# Shaping a minibinder for Arabidopsis autophagy-related protein 101

The target is autophagy-related protein 101 from Arabidopsis thaliana.

Target sequence: MNCEVCQLKELEVESFEIREVLRCILHTIVFHRALGLIRPKDIDLELFEITYVQCGEIEVEKKIDEKIEQFINWIEKHPNKKSQICLSFYEVKSKQPSWFTKIERLYWEQWYINLNVLQPTKPPVGKSHHSKLVMDPGEASEERSSRRTLLEQSLQEVLFQIIKFVNEKKDHVPPINDGVIYYPFEITIPSSSDSAFGMDMFKRILHSGHPSMLG

Starting minibinder: LIEQLSEEERQRLIIYAEGFLSIQNGENLNNEKLKHATRFGVMSKKYGKTPDEMVEVAKEIKAQQ

The two are predicted to dock like this:
Amino acid sequence: MNCEVCQLKELEVESFEIREVLRCILHTIVFHRALGLIRPKDIDLELFEITYVQCGEIEVEKKIDEKIEQFINWIEKHPNKKSQICLSFYEVKSKQPSWFTKIERLYWEQWYINLNVLQPTKPPVGKSHHSKLVMDPGEASEERSSRRTLLEQSLQEVLFQIIKFVNEKKDHVPPINDGVIYYPFEITIPSSSDSAFGMDMFKRILHSGHPSMLG
Amino acid sequence: LIEQLSEEERQRLIIYAEGFLSIQNGENLNNEKLKHATRFGVMSKKYGKTPDEMVEVAKEIKAQQ
Repeated sequence: MNCEVCQLKELEVESFEIREVLRCILHTIVFHRALGLIRPKDIDLELFEITYVQCGEIEVEKKIDEKIEQFINWIEKHPNKKSQICLSFYEVKSKQPSWFTKIERLYWEQWYINLNVLQPTKPPVGKSHHSKLVMDPGEASEERSSRRTLLEQSLQEVLFQIIKFVNEKKDHVPPINDGVIYYPFEITIPSSSDSAFGMDMFKRILHSGHPSMLG
Repeated sequence: LIEQLSEEERQRLIIYAEGFLSIQNGENLNNEKLKHATRFGVMSKKYGKTPDEMVEVAKEIKAQQ
């Protein structure tokens, strides 16, 4: 199977930033692979000075938001883990013998969104119980503002990576079907089976192109 | 296609195409170029043209100025 894979630059995010960051990235990927005339919708992020564009399709918005909520729920159960979301474009191959239908998804492009979810507090083990006296409120605010600026820059770099990849990698993209606005895609979350072992099985399933329960 | 574009759209296409090309070449990357490349994608889809086709349209408009 000739499947192009893009590993996006890892982002270090706090829990409250996850929803906006993932909406931005996932919608940007779907938008730039969308076909023909669409009704684009500009979205300004609240946390960053970034505007992204989505296809403006309610079904796409609902699918993306549902997976983001599943991811947030998973992160709440598995703190301090590097985490990954995969967006996979596929085509449906219809092998239709006269007496049964076999559905097969052939994945042709996969996007890995890599997140390192930061914990709110990480005091070094070697520091005394009085380490709080070293951090004054002004310095904590400055550090948080500086981290936010670096995350904004990193998110911009991820968006550049998406735009560049989409326009450089074209030979593997399936032919256009009339009346289709965007290619079929699925979003999967590693270890959604409640174990770290599931990440390895998840990657194997995606590379094999084997159909999942997600139809 | 050039004749289908308003004068405002012609000027915007030139600017947006420059932003798109900057990202493709990996040069002068900033938020402004990101916005322009994104808006270039919007115009490409609005008129049903590939990004490469839209780049050629932008070059033709610029050459006429």

All structures and outcomes described here come from computation, and none has been measured experimentally.

## Helix 1 and the far end of helix 2

What happens with Y to F at position 47, in the binder's second helix? Predicted binding is essentially unchanged. Y47 only grazes the target's L37, and F47 makes no lasting contact, so the hydroxyl seems to matter little. The starting sequence remains the working design.

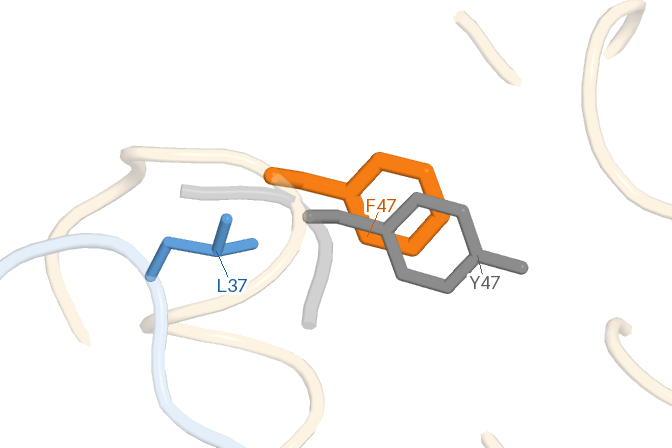
Y to F at position 47 is shown with target L37, with the old side chain in gray, the new one in orange and the target in blue. These views use one predicted model apiece and draw its polar contacts as dashes; the text follows the consensus of the predictions, so the two can differ.

And the opposite replacement in helix 1, F to Y at position 20? This candidate ranks lower, so F20 stays. Either ring rests against the target's N167. The added hydroxyl may be awkward to accommodate, but the contacts offer no clear explanation.

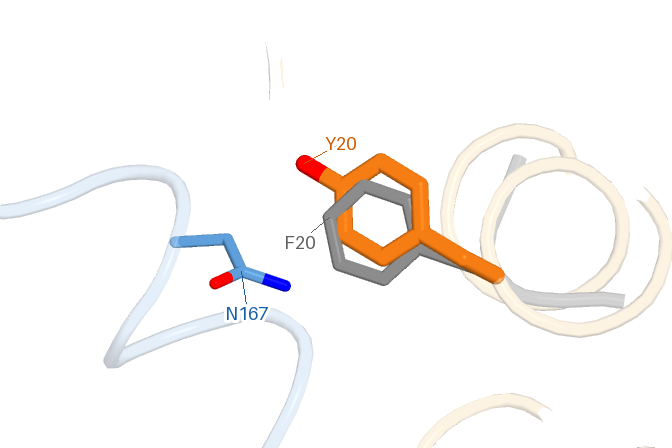
F to Y at position 20 is shown with target N167.

One turn along that helix, what does Q to M at position 24 do? Predicted binding is improved, and M24 enters the working design. Glutamine lies against the target's N167, while methionine also reaches K164 and E168. These are polar residues, but their side chains have hydrocarbon stems, which plausibly suit a nonpolar neighbor better than an amide.

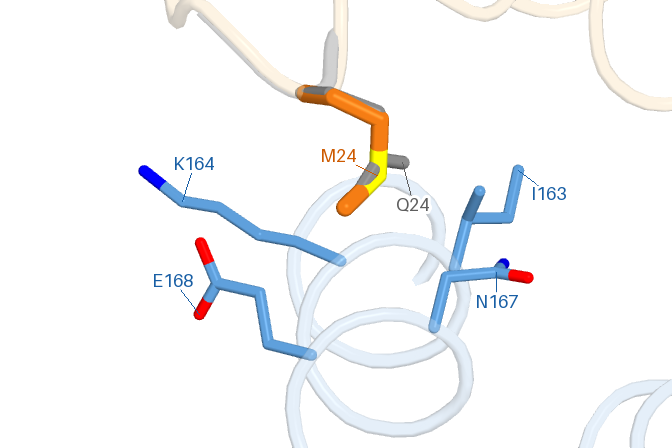
Q to M at position 24 is shown with target I163, K164, N167 and E168.

## Helix 2 and the loop before it

How does K to Y at position 45, in helix 2, fare? It is computed to be unfavorable, and K45 is kept. Lysine lies along the target's F31, H32 and A34 and hydrogen bonds to the backbone of H32 and A34. Tyrosine instead settles on the target stretch from G36 to P40, with a main-chain hydrogen bond to G36. That broad new contact apparently cannot replace a slender side chain whose amino group reaches backbone oxygens.

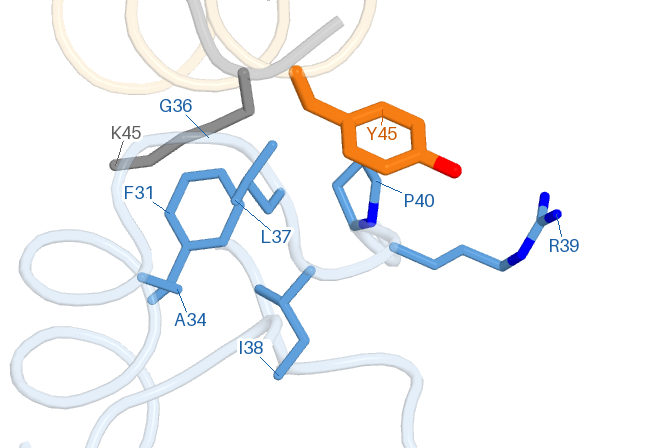
K to Y at position 45 is shown with target F31, A34 and G36 through P40.

What if helix 2 takes L to H at position 34, T to A at position 38, V to M at position 42 and K to M at position 45 together? Predicted binding is probably reduced, and none is carried forward. H34 bonds to the backbone of the target's T51 but brings a polar ring against its hydrophobic L159, F160 and I163. A38 adds contact with target F31, and M42 trades target V53 for I38 and P40. M45 touches target L35 and lacks lysine's hydrogen bonds. Several costs are plausible, and this candidate cannot separate them.

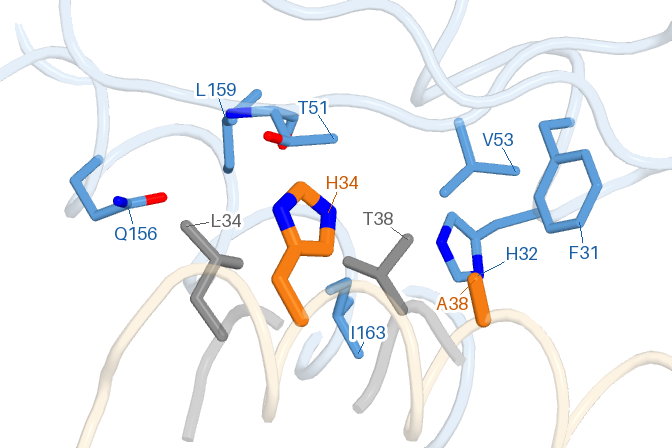
L to H at position 34 and T to A at position 38 are shown with target F31, H32, T51, V53, Q156, L159 and I163.

In the loop between helices 1 and 2, what comes of L to P at position 29? The candidate ranks lower, and leucine stays. L29 leans on the target's F160, whereas proline touches Q156 and E157 as well. Proline restricts the backbone and has no amide hydrogen, so strain in the loop may outweigh the wider contact.

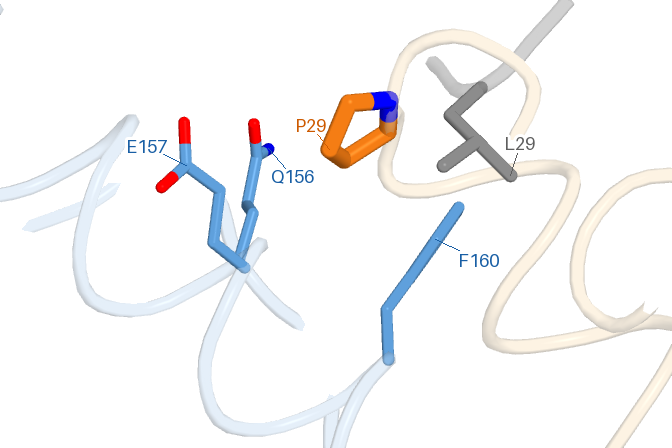
L to P at position 29 is shown with target Q156, E157 and F160.

How does helix 2 respond to L to F at position 34? The replacement is computed to be probably unfavorable and is set aside. Both side chains meet the target's L159 and F160, but the ring exchanges Q156 for I163. Since both are hydrophobic, leucine may simply have the more suitable shape.

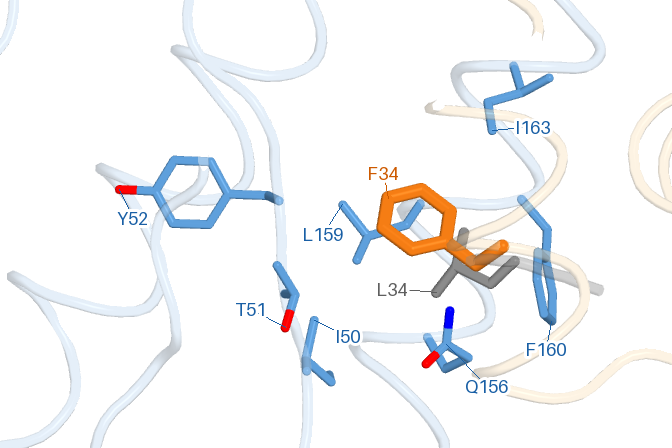
L to F at position 34 is shown with target I50 through Y52, Q156, L159, F160 and I163.

A turn further on, what about T to I at position 38? It probably ranks lower, so T38 remains. Isoleucine sits against the target's V53 just as threonine does, while the binder's L34 loses touch with target Q156. The extra bulk finds no new partner and may nudge the helix out of place.

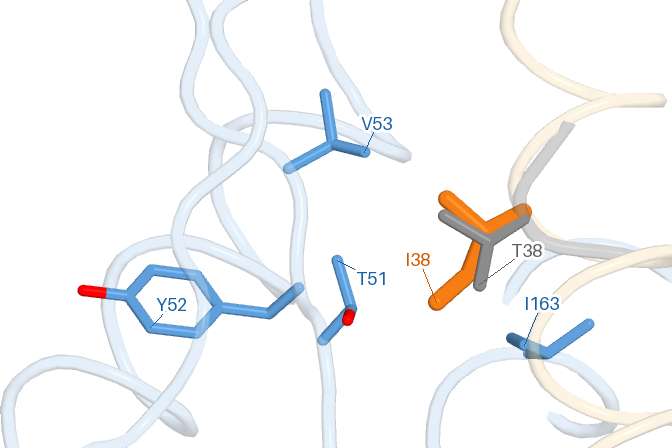
T to I at position 38 is shown with target T51, Y52, V53 and I163.

## Around the target's F31 and its F160 to E168 helix

Back in helix 1, what is the effect of M to I at position 24? Predicted binding is about the same, and the working design keeps methionine. Isoleucine holds on to the target's N167 but gives up K164 and E168. This suggests that methionine's advantage over glutamine owes more to nonpolar character than to reach.

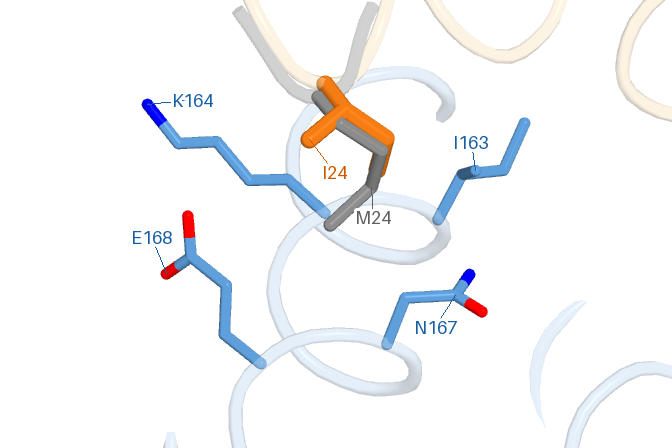
M to I at position 24 is shown with target I163, K164, N167 and E168.

How does the same side chain do in helix 2, as K to I at position 45? Predicted binding is probably reduced, and lysine is retained. Isoleucine contacts the target's F31 and I38, but its side chain cannot hydrogen bond to the backbone of H32 or A34. Tyrosine and methionine also lack those bonds, which points to lysine's amino group as the useful feature.

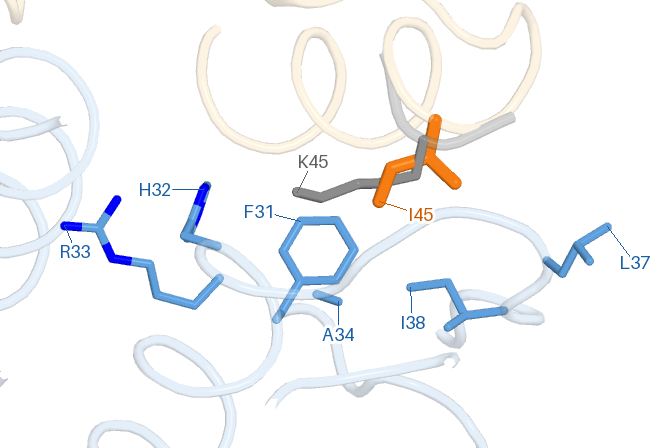
K to I at position 45 is shown with target F31 through A34, L37 and I38.

What follows from N to W at position 30, in the binder's loop? This candidate probably ranks lower and is not adopted. Asparagine merely brushes the target's F160, and the much larger tryptophan does no more. The binder's L34 slips away from target Q156, though the contacts leave the cause uncertain.

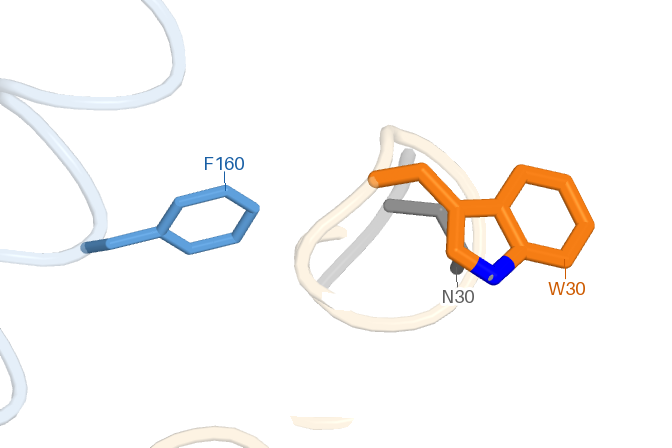
N to W at position 30 is shown with target F160.

## The target's glutamates and its V53 strand

Near the start of helix 2, what does N to K at position 31 bring? It is computed to be favorable, and K31 joins M24 in the working design. Asparagine hydrogen bonds to the backbone of the target's E49. Lysine lies against that loop residue and forms a salt bridge with its carboxylate, so complementary charge is the likely benefit.

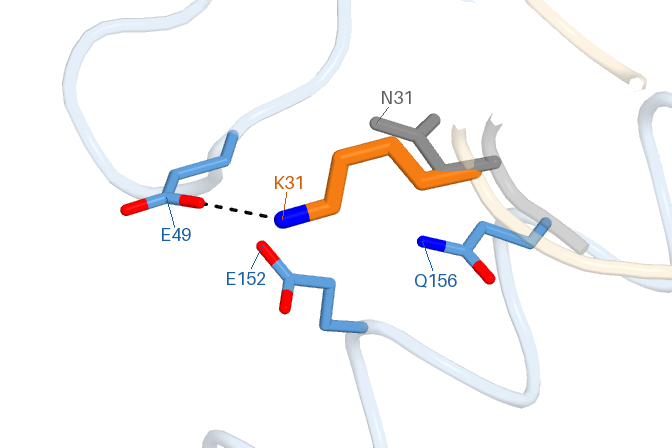
N to K at position 31 is shown with target E49, E152 and Q156.

And M to E at position 24, in helix 1? Predicted binding is sharply reduced, so M24 stays. Methionine's packing against the target's K164, N167 and E168 is lost, and a negative charge now sits close to E168. The binder's I23 also parts from target I163, and its T38 from target V53. Repulsion between the glutamates probably unsettles the interface beyond the replaced residue.

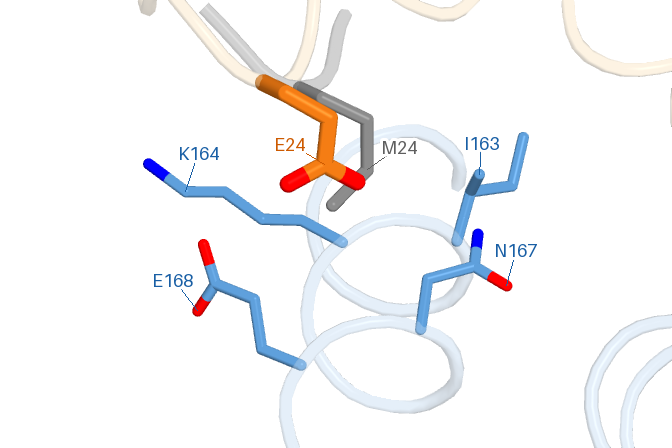
M to E at position 24 is shown with target I163, K164, N167 and E168.

In the middle of helix 2, how does T to Y at position 38 compare? It ranks far lower, and threonine is kept. Tyrosine extends past the target's V53 to H32, T51 and Y52, but the binder's L34, V42 and K45 lose their respective contacts with target Q156, V53 and I38. As with isoleucine, added bulk seems to disturb the neighbors, even when the new residue itself touches more of the target.

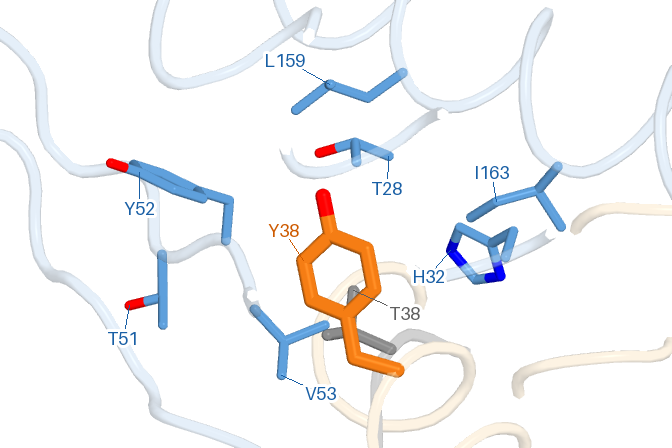
T to Y at position 38 is shown with target T28, H32, T51 through V53, L159 and I163.

## Across the binder's helices

What is the joint effect of F to H at position 20, K to N at position 31, R to Q at position 39 and G to A at position 41? Predicted binding is roughly unchanged, and the working design stands. H20 keeps the target's N167 but loses I163. N31 returns to a backbone hydrogen bond with target E49, and Q39 gives up arginine's salt bridge with target D42. A41 rests on target F31, which glycine hardly reaches. Gains may offset losses here, so the tie does not show that either salt bridge is dispensable.

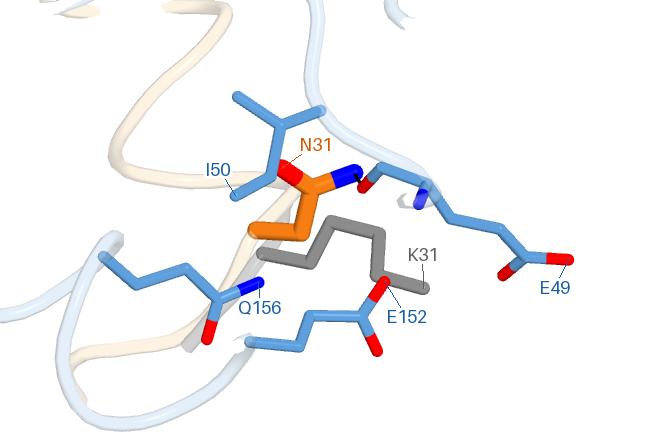
K to N at position 31 is shown with target E49, I50, E152 and Q156.

With K31 in the binder, how does M to I at position 24 fare? The candidate ranks about level, and methionine remains. Isoleucine again touches the target's N167 without reaching K164 or E168, supporting the idea that either nonpolar side chain serves here.

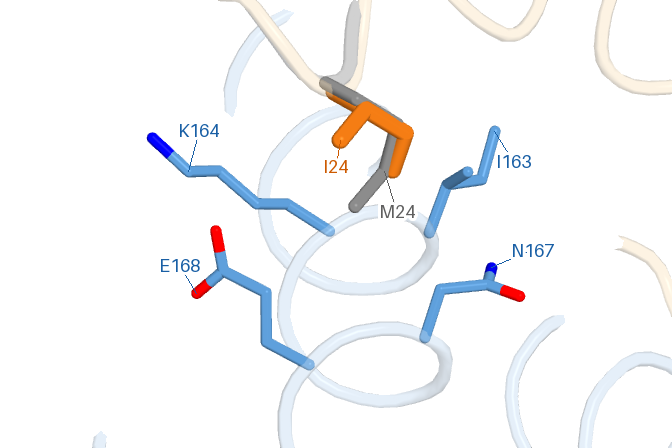
M to I at position 24 is shown with target I163, K164, N167 and E168.

What results from R to L at position 12, E to D at position 18, G to A at position 41 and P to A at position 51? Predicted binding is slightly improved, and all four pass into the working design. Positions 12 and 18, in helix 1, have no persistent target contact before or after. In helix 2, A41 sets its methyl group against the target's F31, while in helix 3, A51 loosens proline's contact with target N167. Alanine also favors a helix more than glycine does, but no single replacement can be credited.

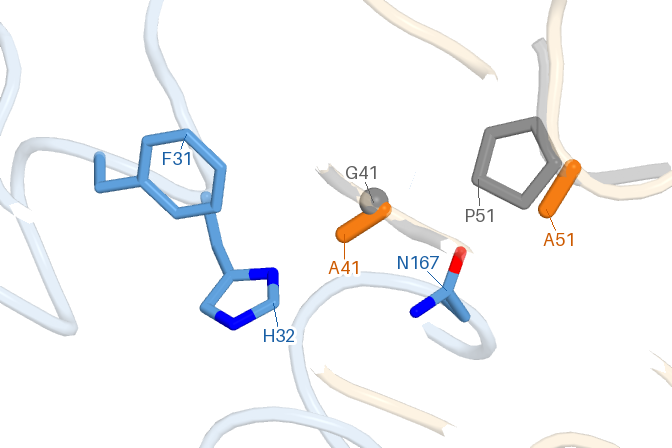
G to A at position 41 and P to A at position 51 are shown with target F31, H32 and N167.

## The whole interface

This working design is the best of the series. It ranks far higher than the start, and its interface is predicted with confidence. It differs from the start in carrying L12, D18, M24, K31, A41 and A51.

Final minibinder: LIEQLSEEERQLLIIYADGFLSIMNGENLNKEKLKHATRFAVMSKKYGKTADEMVEVAKEIKAQQ

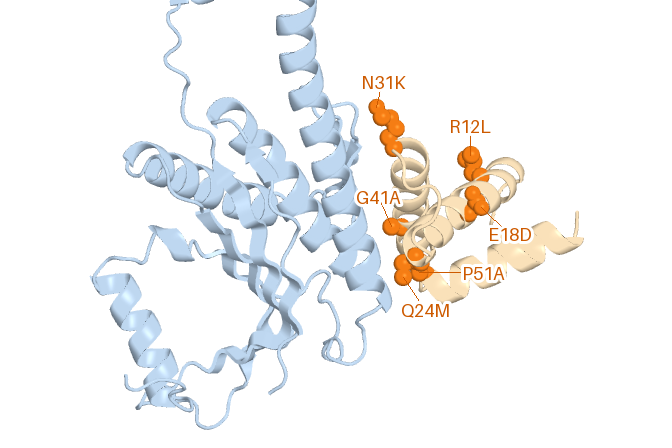
The final complex is shown with the target in pale blue, the binder in pale orange and the side chains that differ from the start as orange spheres.

So what does this target want from a binder? Along its helix from Q156 to E168, the predictions favor nonpolar side chains, supplied by the binder's F20, I23, M24, L29 and L34. Isoleucine does about as well at position 24. Against the target's V53 and F31, they favor a compact threonine at binder position 38, accompanied by A41 and V42, whose individual contributions are not isolated.

Around this core, the predictions favor lysine at binder position 31, which pairs with the target's E49 and E152 in the final model, and at position 45, which bonds to the backbone of target F31, H32 and A34. The binder's R39 and D52 form modelled salt bridges with target D42 and K170, respectively, though neither is tested alone.

The predictions weigh most heavily against glutamate at binder position 24 and a bulky ring at 38. They also disfavor tyrosine at 20 or 45 and proline at 29, and probably tryptophan at 30, phenylalanine at 34 and isoleucine at 38 or 45. Overall, they favor side chains that match the local charge and available space over those that merely touch more of the target.